The target is an ABC-type transport auxiliary lipoprotein component domain-containing protein from Oxalobacteraceae: MMRACVAAAVVMLAGCASAPPEHFYSLSSGMGVVQAPAVRAAYYIELPAVTVPQQVARNQLVVTTGTGRVDLLELERWASLPASEIGQALSLTISGELGTIDVFRSPVPDKAPVYRISTNVQRFESAPGQYALIDAVWSVRLVGSTQVLTCRSVAQETVGAGYDELVAGHRRAVARIGGDISRAVKALAAGANSGC

The starting design is a 92-residue minibinder: MSEEQREVFEELLELLEEIRENPRDEELWKRFKKMIFKVVSALEDDPERFAKIAWLLNLFNAFYPKDGEFSEEAEKHLENLIEYVEEELEKS

The two are predicted to dock like this:
Amino acid sequence: MMRACVAAAVVMLAGCASAPPEHFYSLSSGMGVVQAPAVRAAYYIELPAVTVPQQVARNQLVVTTGTGRVDLLELERWASLPASEIGQALSLTISGELGTIDVFRSPVPDKAPVYRISTNVQRFESAPGQYALIDAVWSVRLVGSTQVLTCRSVAQETVGAGYDELVAGHRRAVARIGGDISRAVKALAAGANSGC
Amino acid sequence: MSEEQREVFEELLELLEEIRENPRDEELWKRFKKMIFKVVSALEDDPERFAKIAWLLNLFNAFYPKDGEFSEEAEKHLENLIEYVEEELEKS
Repeated sequence: MMRACVAAAVVMLAGCASAPPEHFYSLSSGMGVVQAPAVRAAYYIELPAVTVPQQVARNQLVVTTGTGRVDLLELERWASLPASEIGQALSLTISGELGTIDVFRSPVPDKAPVYRISTNVQRFESAPGQYALIDAVWSVRLVGSTQVLTCRSVAQETVGAGYDELVAGHRRAVARIGGDISRAVKALAAGANSGC
Repeated sequence: MSEEQREVFEELLELLEEIRENPRDEELWKRFKKMIFKVVSALEDDPERFAKIAWLLNLFNAFYPKDGEFSEEAEKHLENLIEYVEEELEKS
């Protein structure tokens, strides 16, 4: 009886401890700033789903020390799958920079110019205290045209310790890649012989 | 705000309020995707208003629910979009 009462009391005291915190991260959260362009784009964009490597196609943050070891973090998670996070952030970055709307899977008015942007992430690397890296092959095509511009962007950002700094590094990496894509779309829309 | 812009914004507000009450209704989603182009057309000569609402539409559209789930992020963007439309309608 006394040992059972003591065990029950210990269990009740342990039950008062707070659960370990779980953290969710977004690449597009806090993107509330709108830049009004001097001239609205005369075209739309559409971004189909972004692809990512299978190794990172999960909610857990996938981190490395650069030694070939990869850790899946159970308490540090993406708010949605990385392909969705990158896709949302790219869509918002590019549409905001160009002054247009992402019309993916929308009934676009006849003859409105649409630039289709396909992005295939080759590497999505997370090294807390070292770097955040996105390596992507992307293409731009005016819908209805046979011409395709295909480019590669590698954005590596130095990051401080902790996962907030890591995610901020990935936001900067996405912004750089979005900037590369936006410049290519602007050049193509202006009739320039665009290159990477 | 022109009379055309006001009519389109009123239609958009009504639709957004229906979505708030019935977030899993696929017909409302189809109407929203069409509504985007009515809004864009009405703002052809209004670049400042276009820039603001285009951003809010892009935000909501990026987080609009899949498989019938309506996340806290999607709800936030919906409410921000509703608030903006209401504010613009009150200015006229």

The site on the target combines helical residues, including Leu92 and Ser95, with Tyr44 on a strand and loops carrying Arg40 and the stretch from Gly99 to Pro109. The binder meets it mainly through helices 2 and 3. Every structure and outcome here is computed, and none is measured. Each variant is compared with the best design so far, called the parent sequence.

## Variant 1: L59I

Q: Binder Leu59, in helix 3, rests against target Leu92. What does swapping it for its isomer do?

A: Predicted affinity decreases. Ile59 still touches Leu92, but binder Leu43 loses its backbone hydrogen bond to target Arg40. Branching nearer the backbone may seat the helix less comfortably.

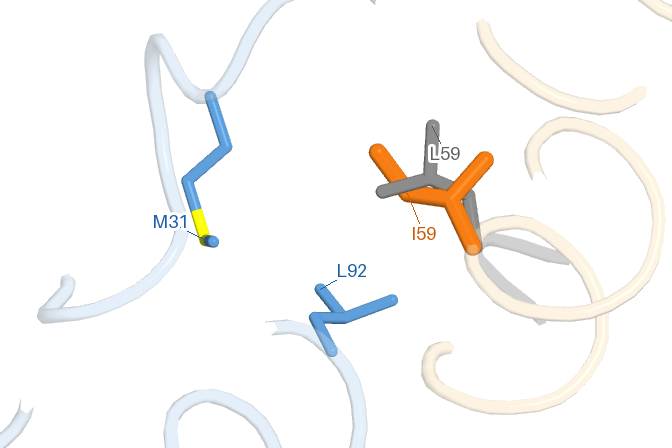
L59I beside target Met31 and Leu92, with the old side chain gray, the new one orange and target residues blue. Here and below, any dashes link polar atoms that lie close in one sampled model; the text follows the consensus of the predictions, so the two can differ.

## Variant 2: E44V

Q: Glu44, in a binder loop, only grazes target Arg40. How does valine fare there?

A: Computed binding goes down sharply, and no reliable bound arrangement emerges. So light a contact hardly explains this; the loop may need a polar residue, or a negative charge near the arginine.

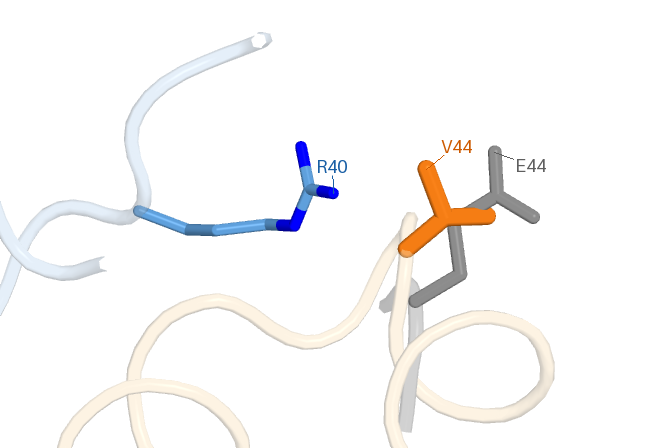
E44V beside target Arg40.

## Variant 3: F50L and N58R

Q: In binder helix 3, Phe50 contacts target Arg40 and Ile101. Binder Asn58 also touches Ile101, and hydrogen bonds to target Ser95 and the backbone of Thr100 and Asp102. What happens with leucine at 50 and arginine at 58?

A: The calculation strongly disfavors the pair and cannot place the binder with confidence. Arginine may be too long for asparagine's hydrogen bonds, and leucine may cover less surface, but their effects cannot be separated.

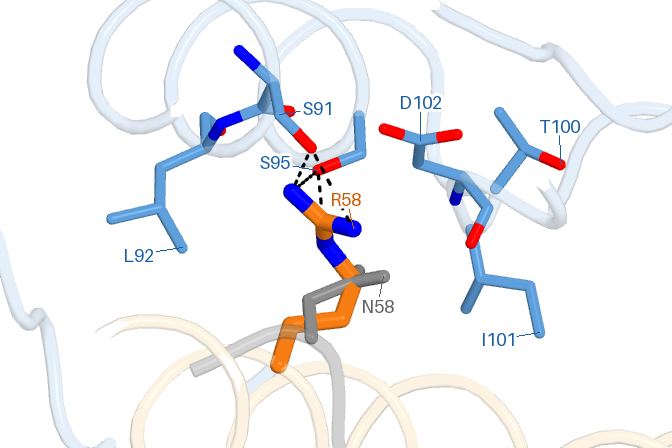
N58R near target Ser95, Thr100, Ile101 and Asp102.

## Variant 4: K33D and L43Q

Q: In binder helix 2, Lys33 brushes target Phe104 through Pro107, while the Leu43 backbone hydrogen bonds to target Arg40. What follows from reversing the first residue's charge and making the second polar?

A: This variant is predicted to bind much more tightly and becomes the parent sequence. The binder shifts: Asp33 lies against target Arg105 and makes a backbone hydrogen bond to Ser106, while Gln43 has no lasting contact. Binder Phe37 trades packing against target Ser106 and Pro107 for contact with Ala112 and a backbone hydrogen bond to Ser106, and binder Val40 moves from target Tyr44 to Ile101.

An acid plausibly suits Arg105 better than another positive charge does, although neither mutation is tested alone.

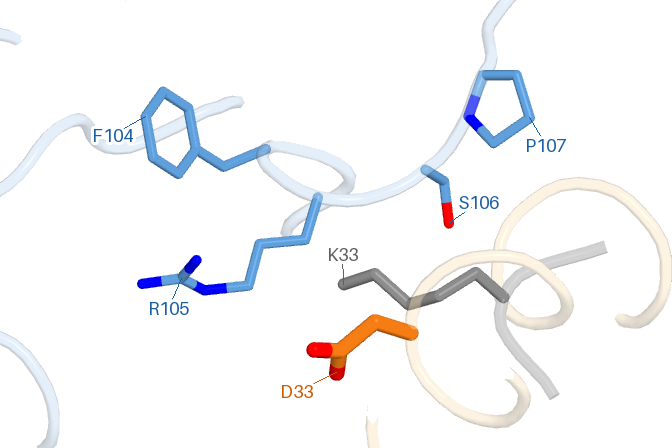
K33D beside target Phe104, Arg105, Ser106 and Pro107.

## Variant 5: M35T and F37I

Q: In binder helix 2, Met35 skims target Ser106, and Phe37 nestles among target Tyr44, Val103, Val108, Pro109 and Ala112. How do smaller, branched side chains compare?

A: The modelled interface deteriorates greatly. Thr35 makes no steady contact, and Ile37 reaches only target Val103, Ser106 and Pro109. Binder Lys34 leaves target Pro107, and binder Val40 and Leu57 leave Ile101. Isoleucine probably underfills the ring's space, though threonine could also weaken the helix.

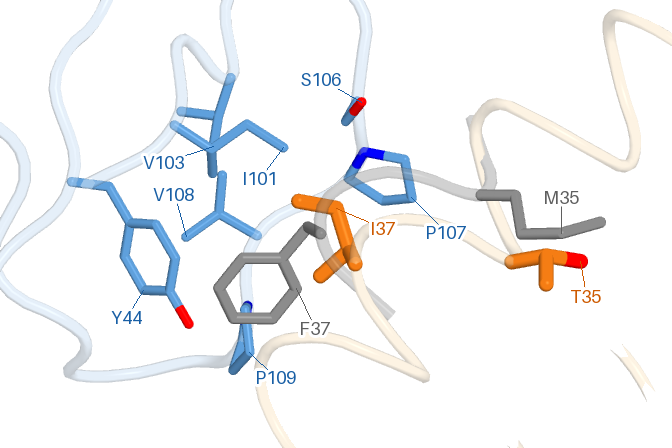
F37I and M35T with target residues including Tyr44, Val103, Ser106 and Pro109.

## Variant 6: F37Q

Q: What if binder Phe37, in that same largely nonpolar cluster, alone becomes glutamine?

A: Predicted affinity decreases steeply, leaving the binder's position uncertain. A flexible, polar amide is probably a poor substitute for a broad ring among valine, proline and tyrosine side chains.

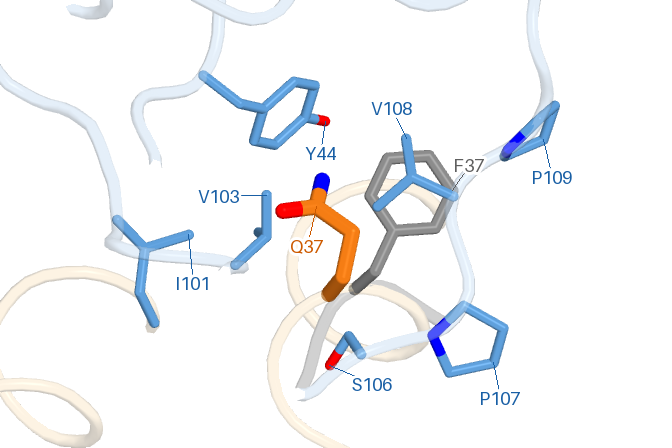
F37Q, overlaid on the parent's pose, near target Tyr44, Val103, Val108 and Pro109.

## Variant 7: N58Q

Q: Binder Asn58 now touches target Ile101 and hydrogen bonds to Ser95 and the Thr100 backbone. What does lengthening it by one carbon do?

A: Computed binding is essentially unchanged, and the parent sequence stays. Gln58 keeps the Ser95 and Ile101 contacts but not the Thr100 bond. Binder Trp55 gains a hydrogen bond to the target Val34 backbone and binder Ala62 meets Gln88, while binder Phe37 and Leu57 lose contacts. These changes may roughly cancel.

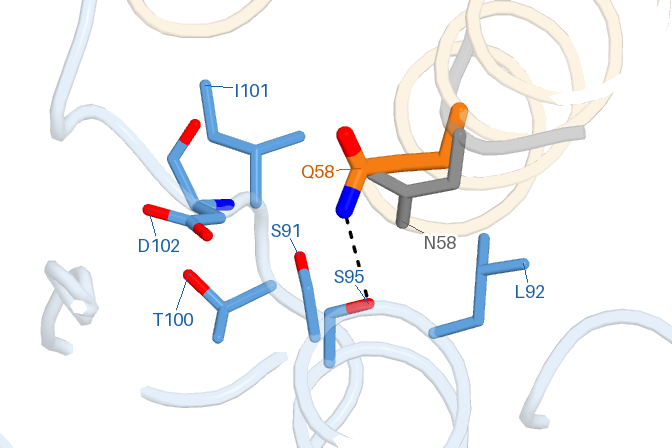
N58Q near target Ser95, Thr100 and Ile101.

## Variant 8: E44Q and A62V

Q: Binder Glu44 now lies against target Arg40, forming a salt bridge, and hydrogen bonds to target Tyr44. Ala62, in binder helix 3, lightly touches target Gln88 and Leu92. What comes of neutralizing one and enlarging the other?

A: The variant is predicted to bind more weakly. Gln44 keeps the tyrosine bond but loses Arg40, and Val62 reaches Leu92. Binder Trp55 gains the Val34 bond, but binder Asn58 and Phe63 lose target Thr100 and Ser29, respectively. The missing salt bridge is a plausible cause, though valine may contribute.

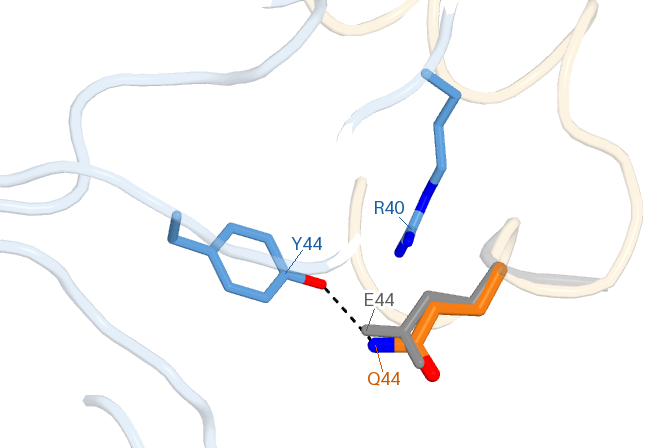
E44Q beside target Arg40 and Tyr44.

## Variant 9: F37A and N58Q

Q: Binder Phe37 fills the cluster around target Val103, and binder Asn58 bonds to Ser95 and Thr100. How does alanine at 37 combine with glutamine at 58?

A: Computed binding goes far down, with no dependable model of the complex. Since N58Q alone is about neutral, removing the ring is the likely cause.

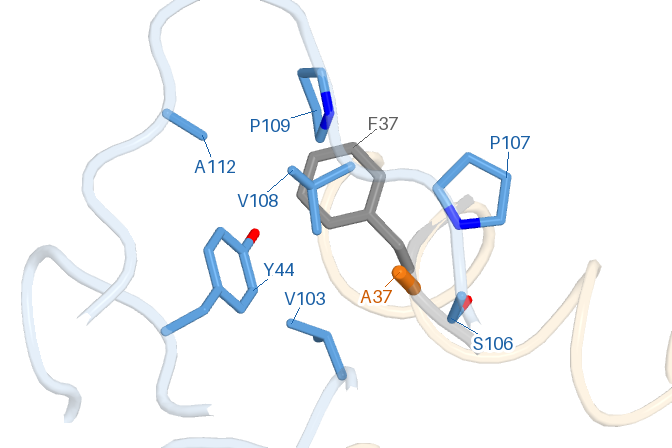
F37A near target Tyr44, Val103, Val108, Pro109 and Ala112.

## Variant 10: W55K and N58F

Q: Trp55, in binder helix 3, lies against target Pro37, Leu92 and Gly96, a turn from where binder Asn58 bonds to target Ser95. What if they become lysine and phenylalanine?

A: The pair is heavily disfavored by the calculation, and the binder finds no convincing placement. Putting charge on a nonpolar surface could be costly, as could replacing a hydrogen-bonding amide with a bulky ring.

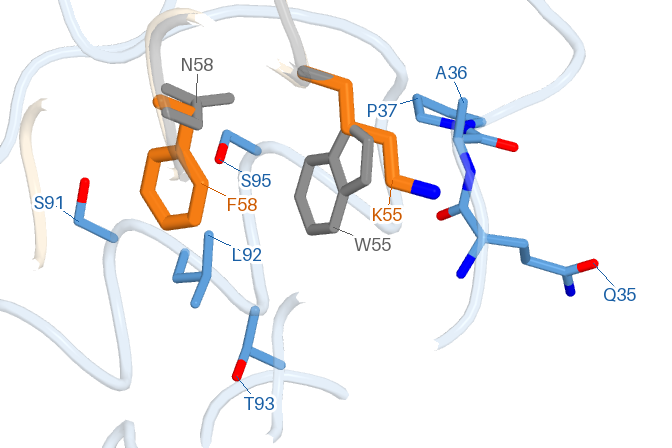
W55K and N58F, overlaid on the parent's pose, near target Pro37, Leu92 and Ser95.

## Variant 11: F37N and N58M

Q: Suppose binder Phe37, against target Val103 and Val108, turns polar, while binder Asn58, bonded to Ser95, turns nonpolar. What results?

A: Predicted affinity decreases greatly, and new contacts cannot be assigned reliably. The result fits the other replacements of Phe37, though methionine's lack of an amide may add to it.

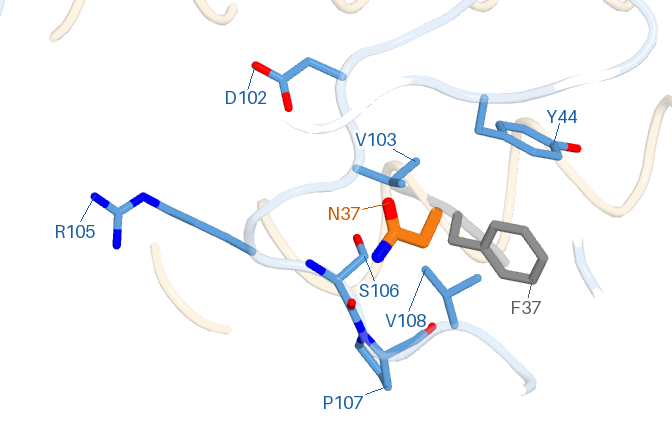
F37N, overlaid on the parent's pose, near target Tyr44, Val103 and Val108.

## Variant 12: E44I and F50Q

Q: Binder Glu44 and Phe50 both contact target Arg40 and Tyr44. How do isoleucine and glutamine fare in their places?

A: Much weaker binding is predicted, without a trustworthy bound structure. The mutations remove a charge partner and an aromatic surface from the same patch, and either loss could matter.

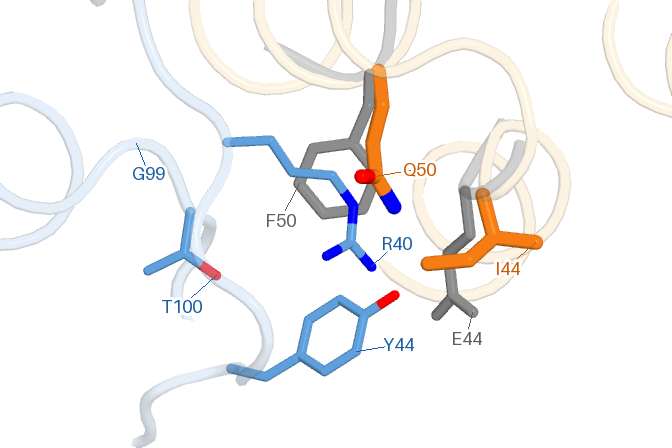
E44I and F50Q, overlaid on the parent's pose, near target Arg40 and Tyr44.

## Variant 13: L57W

Q: Leu57, in binder helix 3, leans on target Ile101. What does a larger, aromatic side chain do there?

A: The modelled interface deteriorates. Trp57 finds no stable contact, and binder Asn58 also loses Ile101. A backbone hydrogen bond to target Ser106 passes from binder Asp33 to Lys34, and binder Trp55 gains the Val34 bond. Tryptophan seems too bulky to sit where leucine does.

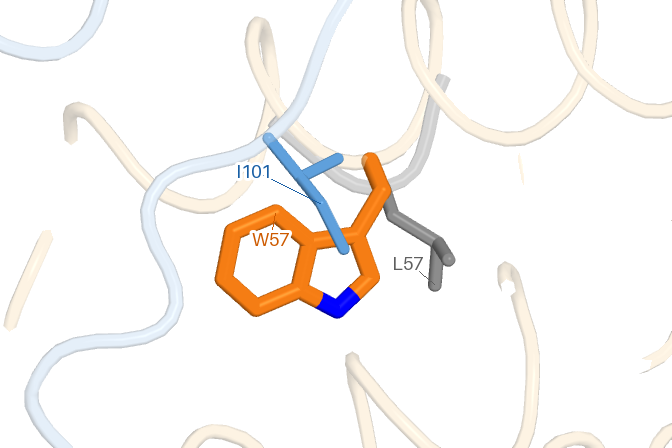
L57W beside target Ile101.

## Variant 14: P47Q

Q: Pro47, early in binder helix 3, touches target Arg40. What changes with glutamine?

A: Predicted affinity holds about level, so the mutation is not kept. Gln47 still touches Arg40, suggesting that this contact does not require proline. Binder Trp55 gains the Val34 bond and binder Leu59 meets target Leu92, without evident benefit.

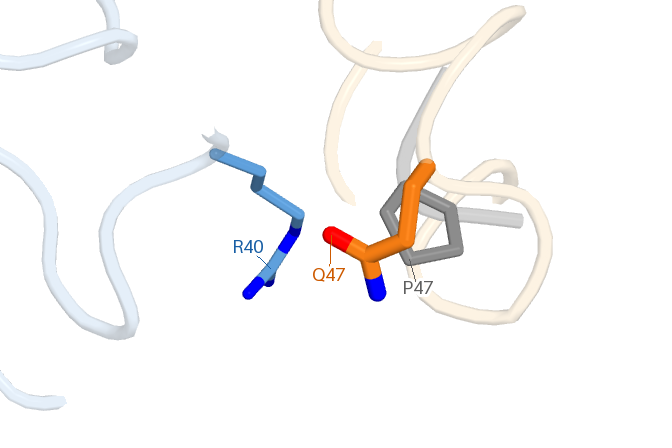
P47Q beside target Arg40.

## Variant 15: A51V

Q: Ala51, in binder helix 3, just reaches target Pro37. What is the effect of valine's two extra methyl groups?

A: Computed binding goes up, and the mutation is kept. Val51 sits against target Ala36, Pro37 and Arg40, probably filling space that alanine leaves open. Binder Trp55 bonds to the target Val34 backbone, the binder Ala62 backbone bonds to Gln88, and binder Phe63 meets Met31.

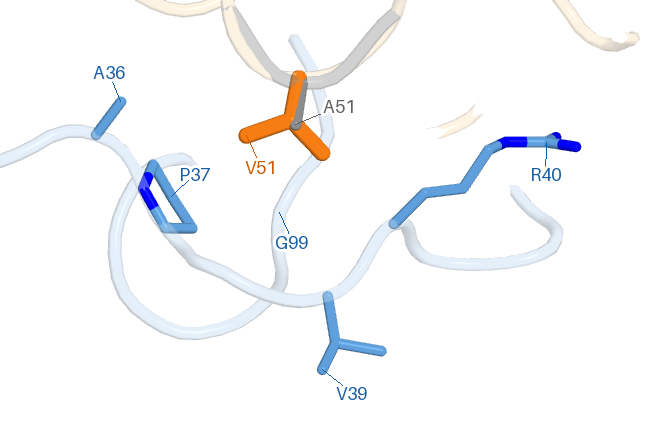
A51V near target Ala36, Pro37 and Arg40.

## What the predictions favor

The best design carries K33D, L43Q and A51V and is predicted to bind far more tightly than the start: MSEEQREVFEELLELLEEIRENPRDEELWKRFDKMIFKVVSAQEDDPERFVKIAWLLNLFNAFYPKDGEFSEEAEKHLENLIEYVEEELEKS

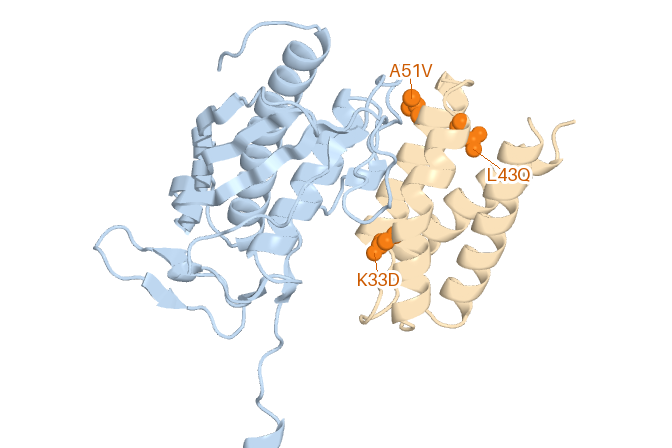
The final complex, with the target pale blue, the binder pale orange and side chains that differ from the start as orange spheres.

The clearest preference is for phenylalanine at binder position 37, among target Tyr44, Val103, Val108, Pro109 and Ala112. Every variant with a smaller or polar residue there is strongly disfavored. Nearby, binder Asp33 forms a salt bridge with target Arg105 in the final model, though its predicted benefit is seen only together with Gln43.

Around target Arg40, the predictions favor binder Glu44 and the compact, nonpolar Val51, while position 47 accepts proline or glutamine. The aromatic Phe50 and Trp55 of the binder also appear worth keeping, although that evidence comes from paired mutations.

Further along binder helix 3, leucine is favored over tryptophan at 57 and over isoleucine at 59. Position 58 accepts either amide, whereas variants that include arginine, phenylalanine or methionine there fare poorly. Its hydrogen bonds may be dispensable, since the final Asn58 only packs against target Ile101.

Overall, the predictions favor acids beside the target's arginines and closely fitting nonpolar side chains on its nonpolar patches. They argue against stripping aromatic rings from the interface, placing a hydrophobic residue at binder position 44, or adding bulk beside target Ile101.